This tutorial follows a nanobody, numbered straight along its chain, and its target, the archease domain-containing protein from Bacteria.

Target sequence: MPYSYCEHVSDIGIRAEGPDLKSAFNEGVSAMLNVMFDTSTIGEGEVREILAEAPEIETLFVEVLNEVLSIQGLDELAFKRIETFEIERTAGGFRYSGIAFGEKFDRTRHGVRTEVKGATYSGLKYNHGANGTHALECVLDV

Starting nanobody sequence: QVQLQESGGGLVQPGGSLRLSCAASGTSSFQGFVGWYRQAPGKERELVASILSRGRKYYAESVEGRFTISRDNVKNTLYLQMNSLKPEDTAMYYCRDFELLSWGQGTQVTVSS

Backbone model:
């Protein structure tokens, strides 16, 4: 056969921890943003509300990451960080509210790194360990 | 075109209080995500308080316990009650409705002895 296939691994896994769930979510969003940008080059003059719902904490994490990506693309923003306000139990699972801080995207000033196409359910984990830490993991499609 | 008009700033001694008001000229609604920013000389604007779209309130750590954001749905007016003011609260204060992407002229708050 004159052709063949080879395995190609191009994705980036992130792992984030915090002493509480809100902090773990904040660190997880920061990990994704730092894959995309040098966030030290980004100001905080623009804010956007981030809302998401999901049946489980780990799926909520993916929904939050993808909502951040969606708003960046839609509004042409570069986010520097997120502040998680609430993660509430609901009848159907959980809901998230927070505020992302950033500014209008400027490719001449912002240290662009790697495009993230989406957060995926691959490698998706949530652990609340015996030491009290909350840990979240997933794989980003780059 | 909707313009935002901030008022209620002024000179006050440390420990004092001020109440800022924000009204929109023309048609407006402060029904969604709204907030107050401030900008001190030589610094970037920072969000100090907001009302989220689900009605919950956010405060920056530096003002929590001292500032209270509220709105009056009858008057379509956004407020910031500022108590226990400190010299580091000195700044130009701006309101914002996050569906409106423009800024008003702001109202100056100066806290000095």
């Amino acid at each position: 056969m004159p052709y063949s296939y080879c395995e190609h691994v191009s994705d980036i896994g992130i792992r984030a921890e915090g002493p509480d769930l809100k902090s773990a979510f904040n660190e997880g969003v920061s990990a994704m943003l730092n894959v995309m940008f040098d966030t030290s080059t980004i100001g905080e003059g623009e804010v956007r509300e981030i809302l998401a719902e999901a049946p489980e904490i780990e799926t909520l994490f993916v929904e939050v990451l993808n909502e951040v990506l969606s708003i960046q693309g839609l509004d042409e923003l570069a986010f520097k960080r997120i502040e998680t306000f609430e993660i509430e139990r609901t009848a159907g699972g959980f809901r998230y509210s927070g505020i992302a801080f950033g500014e209008k995207f400027d490719r001449t000033r912002h240290g662009v790194r790697t495009e993230v196409k989406g957060a995926t359910y691959s490698g998706l984990k949530y652990n609340h360990g015996a030491n009290g830490t909350h840990a979240l993991e997933c794989v980003l499609d780059v | 075109q909707v313009q935002l008009q901030e008022s209620g700033g002024g000179l006050v001694q440390p420990g004092g209080s001020l109440r800022l008001s924000c009204a929109a000229s023309g048609t407006s609604s402060f029904q969604g995500f709204v907030g107050w920013y401030r900008q001190a000389p030589g610094k970037e604007r920072e969000l100090v308080a907001s009302i989220l779209s689900r009605g919950r309130k956010y405060y920056a750590e530096s003002v929590e316990g001292r500032f209270t954001i509220s709105r009056d749905n009858v008057k379509n007016t956004l407020y910031l009650q500022m108590n226990s003011l400190k010299p580091e609260d000195t700044a130009m204060y701006y309101c914002r409705d996050f569906e409106l992407l423009s800024w008003g002229q702001g109202t100056q708050v100066t806290v000095s002895s």

Every structure here is a computed model, and every verdict on binding is derived from how the interface scores in such models, not from a laboratory measurement.

## Step 1: Phe33 and Ser53

What's the binding verdict on p.Phe33Trp/p.Ser53Asp, made together in the starting design? Unfavorable: binding is predicted to be much weaker, so the starting design stays the best design so far.

Both residues sit in binder loops that face the target. Phe33, in CDR1, lies against target residues Val47, Arg48, Glu49 and Ile99. Ser53, in CDR2, holds target Glu49 twice, with one hydrogen bond from its backbone and another from its side chain. With both mutations in place, the model no longer settles on a trustworthy placement for either residue, so there are no new contacts to read. A likely problem is charge: Asp53 brings a negative group to a spot where the binder meets the negative Glu49. Trp33 may also contribute, since it is bulkier than Phe, but the pair doesn't show how much each mutation matters.

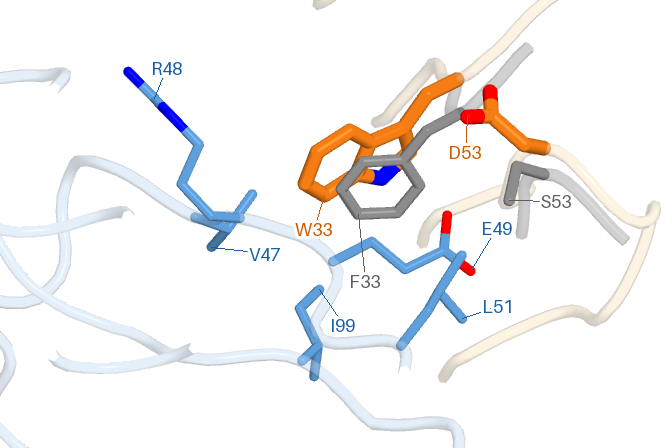
Close-up of p.Phe33Trp/p.Ser53Asp, with the old side chains in gray, the new ones in orange and the target's residues, including Val47, Arg48, Glu49 and Ile99, in blue. Only one of the repeated predictions is pictured each time, with dashes for its possible hydrogen bonds; a bond that most other predictions lack is treated as absent in the text.

## Step 2: Ser53 and Arg54

What is the expected binding outcome of p.Ser53Gly/p.Arg54Gln, again tried on the starting design? Probably much diminished binding, so neither mutation is kept.

These are neighbors in CDR2. Ser53 makes its two hydrogen bonds to target Glu49, while Arg54 forms a salt bridge with target Glu53, despite lying near the like-charged target Arg95. The changed residues have no reliable modelled position. What can be said from chemistry is that Gly has no side chain with which to replace the serine's hydrogen bond, and Gln has no charge with which to replace the arginine's salt bridge. Either loss could plausibly hurt, and this step doesn't separate them.

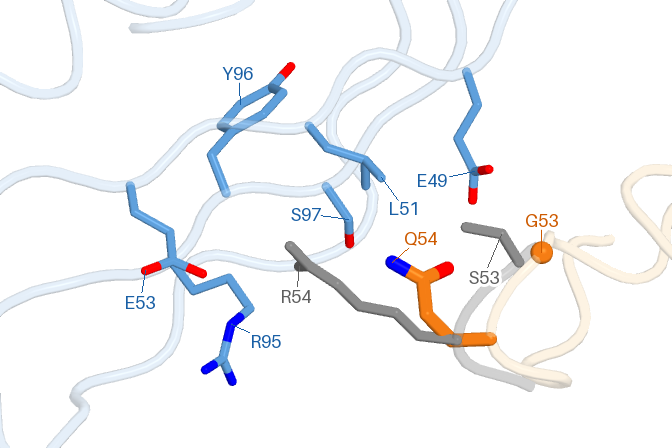
Close-up of p.Ser53Gly/p.Arg54Gln, with target residues Glu49, Glu53, Arg95, Tyr96 and Ser97 among those drawn.

## Step 3: Arg56

Could you possibly give a verdict on p.Arg56Tyr: a help, a hindrance, or neither for binding the target? A help, by prediction. The mutation is carried forward, and the design with Tyr56 becomes the best design so far.

Arg56, also in CDR2, starts with salt bridges to target Glu86 and Glu88 and lies against target Phe85. Tyr56 gives up both salt bridges, yet it still covers Phe85, adds contact with Glu86 and Ser97, and makes a hydrogen bond to Glu88. Nearby, binder Arg54 now rests on target Arg95 and makes a hydrogen bond to the backbone of target Tyr96. Binder Leu52 loses its contact with target Glu49, and binder Glu44 comes near the like-charged target Glu103. The gain may come from tyrosine's ability to pair an aromatic ring with Phe85 while its hydroxyl still serves a polar neighbor.

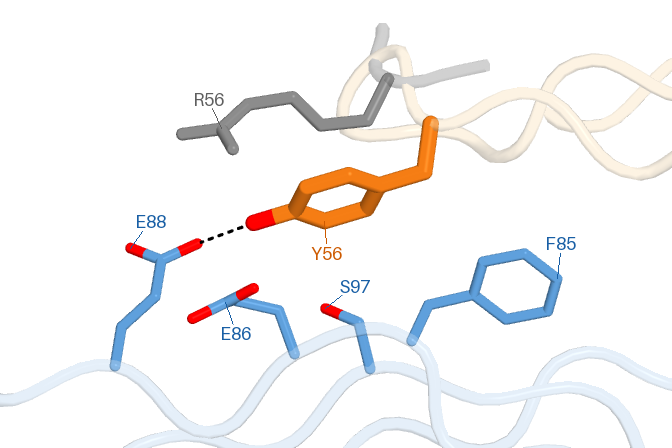
Close-up of p.Arg56Tyr, with target residues Phe85, Glu86, Glu88 and Ser97.

## Step 4: Ser50 and Phe98

How does the p.Ser50Arg/p.Phe98Ile variant compare with the best design so far in its affinity for the target? It is predicted to fall far short, and the best design so far is unchanged.

Ser50, in CDR2, only grazes target Ile99. Phe98, in CDR3, lies against target Val47. Once both are changed, neither has a dependable place in the model. Arg50 puts a long, charged side chain where a small one sat beside a greasy isoleucine, which is a plausible source of trouble. Ile98 stays hydrophobic but loses the aromatic ring. Because the mutations arrive together, the harm can't be assigned to one of them.

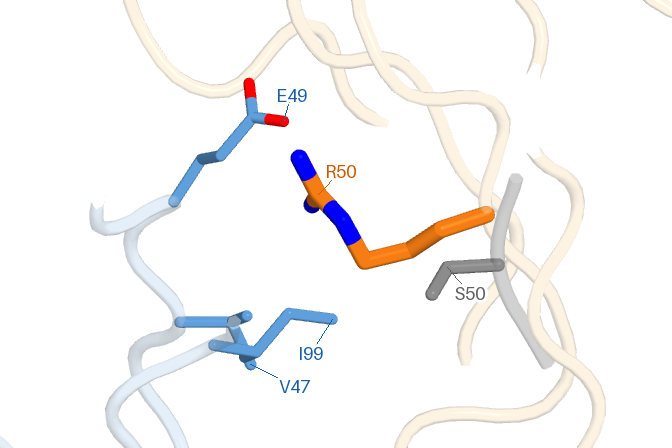
Close-up of p.Ser50Arg, with target residues Val47, Glu49 and Ile99.

## Step 5: Leu52

Is p.Leu52Gly a gain-of-affinity substitution? No, affinity is predicted to stay about the same, and Leu52 remains in the best design so far.

Leu52 is a CDR2 residue whose side chain covers target Phe85 and Ile99. Gly52 drops that contact and merely skims target Glu49. Elsewhere, binder Arg54 gains contact with target Leu51, binder Phe98 loses its contact with target Val47, and the approach of binder Glu44 to target Glu103 disappears. Removing a hydrophobic side chain from a hydrophobic patch would usually be expected to cost something. Here the changes around it may offset that cost.

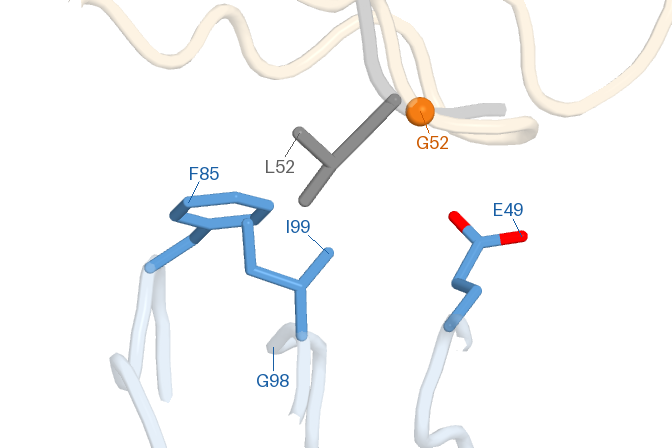
Close-up of p.Leu52Gly, with target residues Glu49, Phe85, Gly98 and Ile99.

## Step 6: Ser28

What's the binding verdict on p.Ser28Ile? Indifferent: no real change is predicted, and the mutation is not carried forward.

Ser28 belongs to CDR1, but it has no lasting contact with the target in the model. Ile28 has none either. Swapping a small polar side chain for a larger hydrophobic one is a considerable change in chemistry, but with no target residue within reach, it has little opportunity to affect the interface directly.

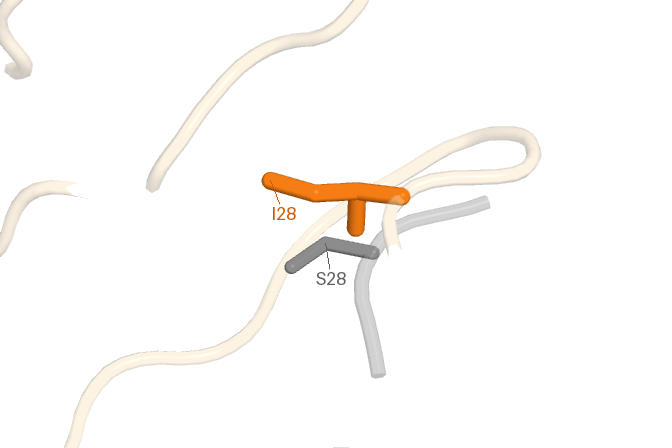
Close-up of p.Ser28Ile, where no target residue is close enough to be drawn.

## Step 7: Phe33

What is the expected binding outcome of p.Phe33Leu? Probably unchanged binding, so Phe33 stays in the best design so far.

This step returns to the CDR1 position that covers target Val47, Arg48, Glu49 and Ile99. Leu33 keeps Val47 and Arg48 but lets go of Glu49 and Ile99. Binder Leu52 picks up contact with Glu49, and binder Glu44 no longer sits near target Glu103. Leucine is smaller than phenylalanine but still hydrophobic, which may be why the position tolerates it.

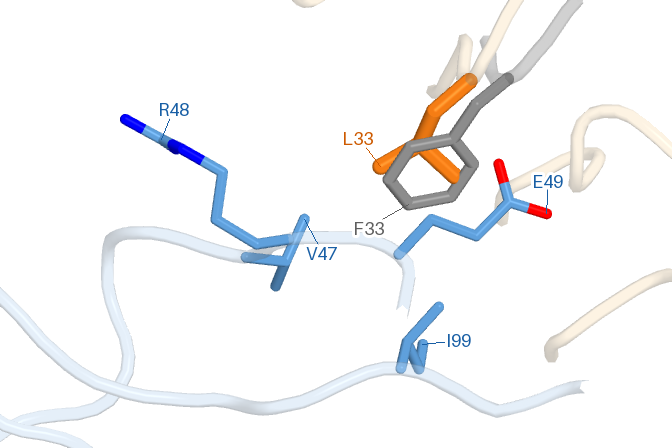
Close-up of p.Phe33Leu, with target residues Val47, Arg48, Glu49 and Ile99.

## Step 8: Tyr58 and Phe98

Would p.Tyr58Glu/p.Phe98Tyr be a help, a hindrance, or neither? A hindrance: the pair is predicted to bind less well, and both mutations are dropped.

Tyr58, in CDR2, lies across target Phe85, Ile99 and Phe101. Glu58 retains only Phe85. In CDR3, Phe98 covers target Val47, whereas Tyr98 just brushes it. Binder Tyr56 also loses its contact with Phe85, although binder Leu52 gains one with target Glu49. A charged glutamate is a poor match for the hydrophobic Ile99 and Phe101, so it may well contribute to the loss. How much belongs to Tyr98 remains open.

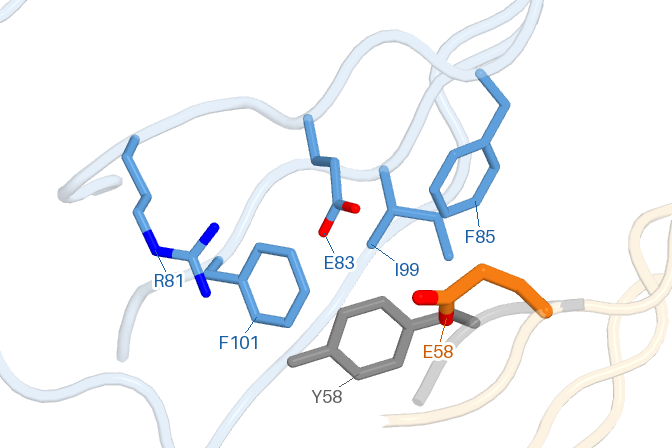
Close-up of p.Tyr58Glu, with target residues Arg81, Glu83, Phe85, Ile99 and Phe101.

## Step 9: Glu99

How does the p.Glu99Asp variant compare with the best design so far? Its predicted affinity matches closely, and Glu99 is kept.

Glu99 lies in CDR3, the loop that also carries Arg96 and Phe98, but it has no steady partner on the target. Asp99 finds none. The mutation shortens the side chain and preserves its negative charge, so a muted effect is unsurprising at a position that doesn't touch the target.

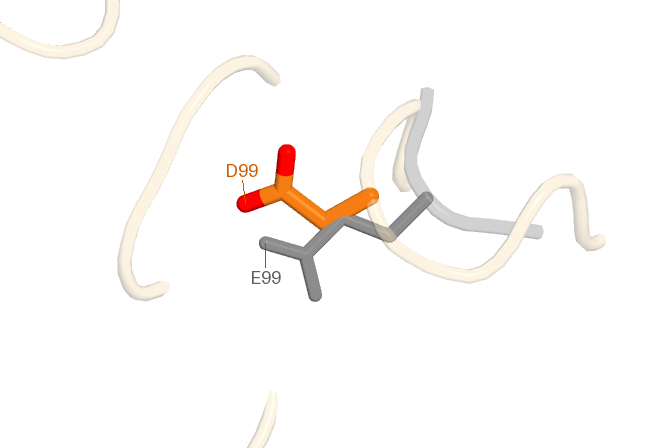
Close-up of p.Glu99Asp, where no target residue is close enough to be drawn.

## Step 10: Arg54 and Tyr58

Is p.Arg54Tyr/p.Tyr58Phe a gain-of-affinity pair? No, it is predicted to reduce affinity, and the best design so far stands.

In that design, Arg54 rests on target Arg95 and makes hydrogen bonds to the backbone of target Tyr96 and to Ser97. Tyr54 still lies against Arg95 and adds target Leu51, but both hydrogen bonds are gone. Phe58 keeps all of Tyr58's packing, on target Phe85, Ile99 and Phe101. The visible losses are therefore at position 54, where the missing hydrogen bonds may explain the weaker prediction. A contribution from Phe58, which lacks tyrosine's hydroxyl, can't be excluded.

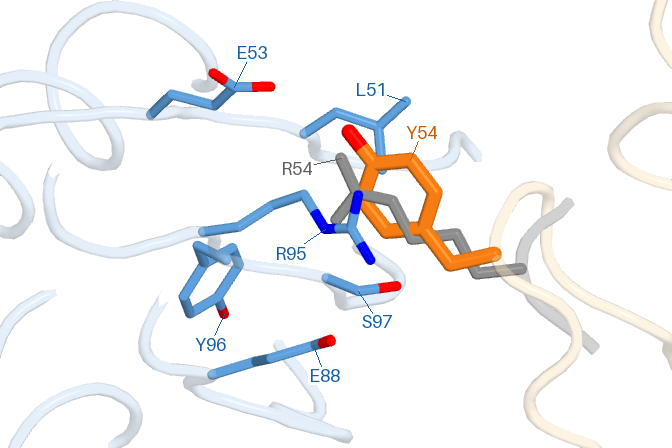
Close-up of p.Arg54Tyr, with target residues Leu51, Glu53, Arg95, Tyr96 and Ser97 among those drawn.

## Step 11: Arg54

What's the binding verdict on p.Arg54Trp, this time a mutation on its own? Unfavorable: weaker binding is predicted, and Arg54 remains.

Trp54 behaves much as Tyr54 did. It lies against target Leu51 and Arg95 and loses the hydrogen bonds to the Tyr96 backbone and Ser97. Binder Tyr56 also loses its hold on target Phe85, while binder Leu52 gains contact with target Glu49. Here the result belongs to position 54 alone. Even a large aromatic surface doesn't seem to make up for arginine's polar reach.

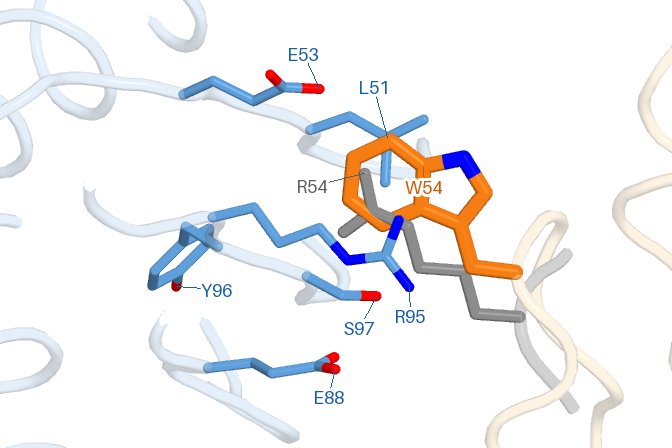
Close-up of p.Arg54Trp, with target residues Leu51, Glu53, Arg95, Tyr96 and Ser97 among those drawn.

## Step 12: Ser53

What is the expected binding outcome of p.Ser53Asn? Probably diminished binding, so Ser53 is retained.

This result is harder to read. Asn53 keeps both hydrogen bonds to target Glu49, one from the backbone and one from the side chain, and even adds packing against that residue. Binder Leu52 gains contact with Glu49 as well. On paper nothing is lost, so the contacts don't explain the decline. It is a useful reminder that a longer contact list need not mean a better prediction.

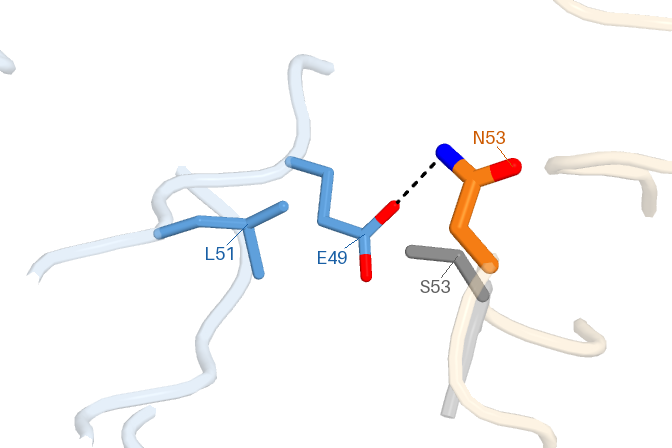
Close-up of p.Ser53Asn, with target residues Glu49 and Leu51.

## Step 13: Phe33 and Leu52

Could p.Phe33Leu/p.Leu52Gly be a help, a hindrance, or neither, now that the two mutations are combined? A help, and a large one by prediction. Both are carried forward alongside Tyr56 in the new best design so far.

Leu33 keeps target Val47, Arg48 and Glu49 and gives up only Ile99. Gly52 loses target Phe85 and Ile99 and just grazes Glu49. Binder Arg54 gains contact with target Leu51, and binder Glu44 moves out of the range of target Glu103. Each mutation alone made no real difference, so the benefit appears to belong to the combination. The contacts don't show why it is so large.

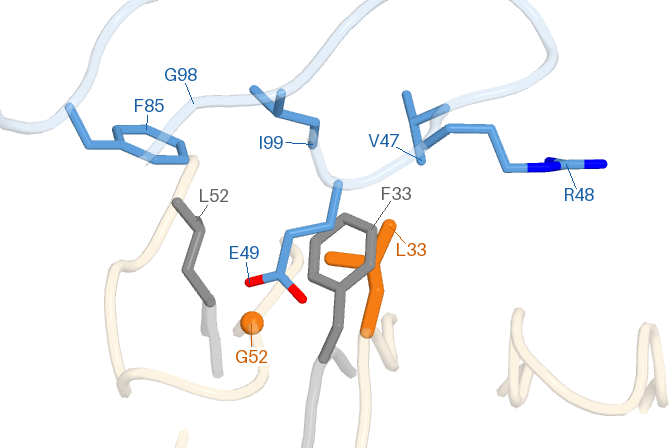
Close-up of p.Phe33Leu/p.Leu52Gly, with target residues Val47, Arg48, Glu49, Phe85 and Ile99 among those drawn.

## Step 14: Ser28

How does p.Ser28Ile compare with the best design so far, now that the background has changed? It is predicted to match it closely, and Ser28 stays.

As before, neither the serine nor the isoleucine has a steady contact with the target. The changes at positions 33 and 52 haven't given this part of CDR1 a partner, which fits the flat response.

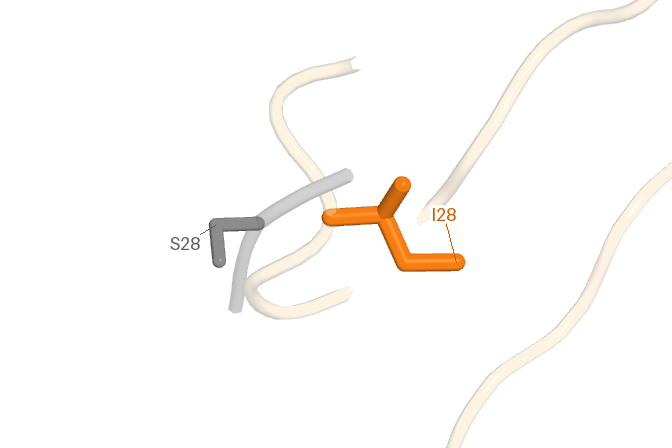
Close-up of p.Ser28Ile in the newer background, where no target residue is close enough to be drawn.

## Step 15: Glu99

Is p.Glu99Asp a gain-of-affinity substitution in this background? No, affinity is predicted to be essentially unchanged, and the mutation isn't adopted.

Both the glutamate and the aspartate remain without a lasting target contact. With the charge preserved and no partner at hand, there is little for the shorter side chain to alter.

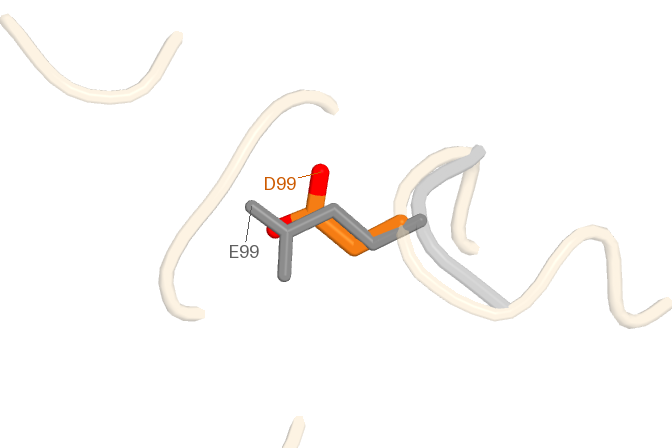
Close-up of p.Glu99Asp in the newer background, where no target residue is close enough to be drawn.

## Step 16: Ser28 and Glu99

What's the binding verdict on p.Ser28Ile/p.Glu99Asp together? Indifferent: no real change is predicted, and the best design so far keeps Ser28 and Glu99.

Neither new side chain reaches the target in a stable way. Unlike the pair at positions 33 and 52, these two show no sign of a combined benefit, which is consistent with their lying away from the contacts.

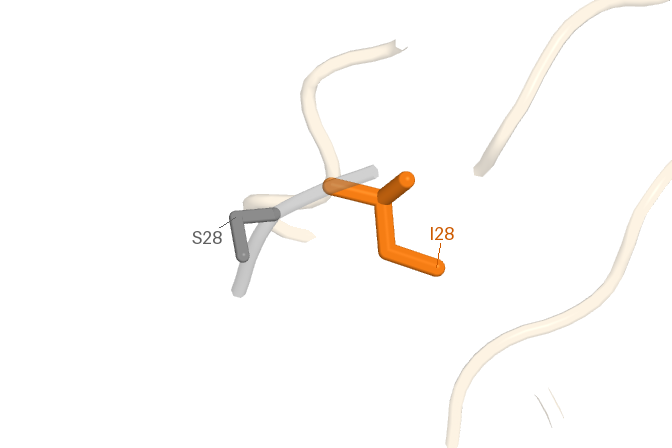
Close-up of p.Ser28Ile from the paired variant, where no target residue is close enough to be drawn.

## What this target wants from a binder

The best design overall is the one reached at step 13. It carries p.Phe33Leu/p.Leu52Gly/p.Arg56Tyr and is predicted to bind far better than the starting nanobody.

Final nanobody sequence: QVQLQESGGGLVQPGGSLRLSCAASGTSSFQGLVGWYRQAPGKERELVASIGSRGYKYYAESVEGRFTISRDNVKNTLYLQMNSLKPEDTAMYYCRDFELLSWGQGTQVTVSS

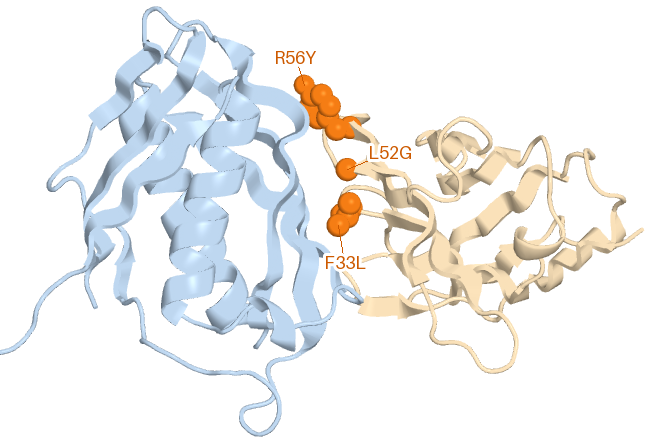
The whole final complex, with the target in pale blue, the binder in pale orange and the side chains that differ from the start as orange spheres.

The predictions favor a binder that combines hydrophobic cover with well-placed polar groups. At position 56, tyrosine is preferred to arginine: it lies against target Phe85 and makes a hydrogen bond to Glu88. At position 54, arginine is favored. It reaches target Glu53, the Tyr96 backbone and Ser97, and tryptophan alone is predicted to be worse. Tyrosine and glutamine also did poorly there, though each was tested with a second mutation.

Position 53 favors serine, which holds target Glu49. Asparagine alone is predicted to weaken binding, while aspartate and glycine appeared only in losing pairs. Positions 58 and 98 seem to want their original aromatic residues, Tyr and Phe, against the hydrophobic parts of the target, but every test of them came in a pair, so that advice is tentative. The same caution applies to avoiding arginine at position 50.

Positions 33 and 52 are best considered together. Leucine and glycine are each tolerated alone and strongly favored as a pair. Arg96, which forms a salt bridge with target Glu46, was never varied, so its importance is untested. Positions 28 and 99 offer little to gain from the mutations tried, as they don't steadily touch the target.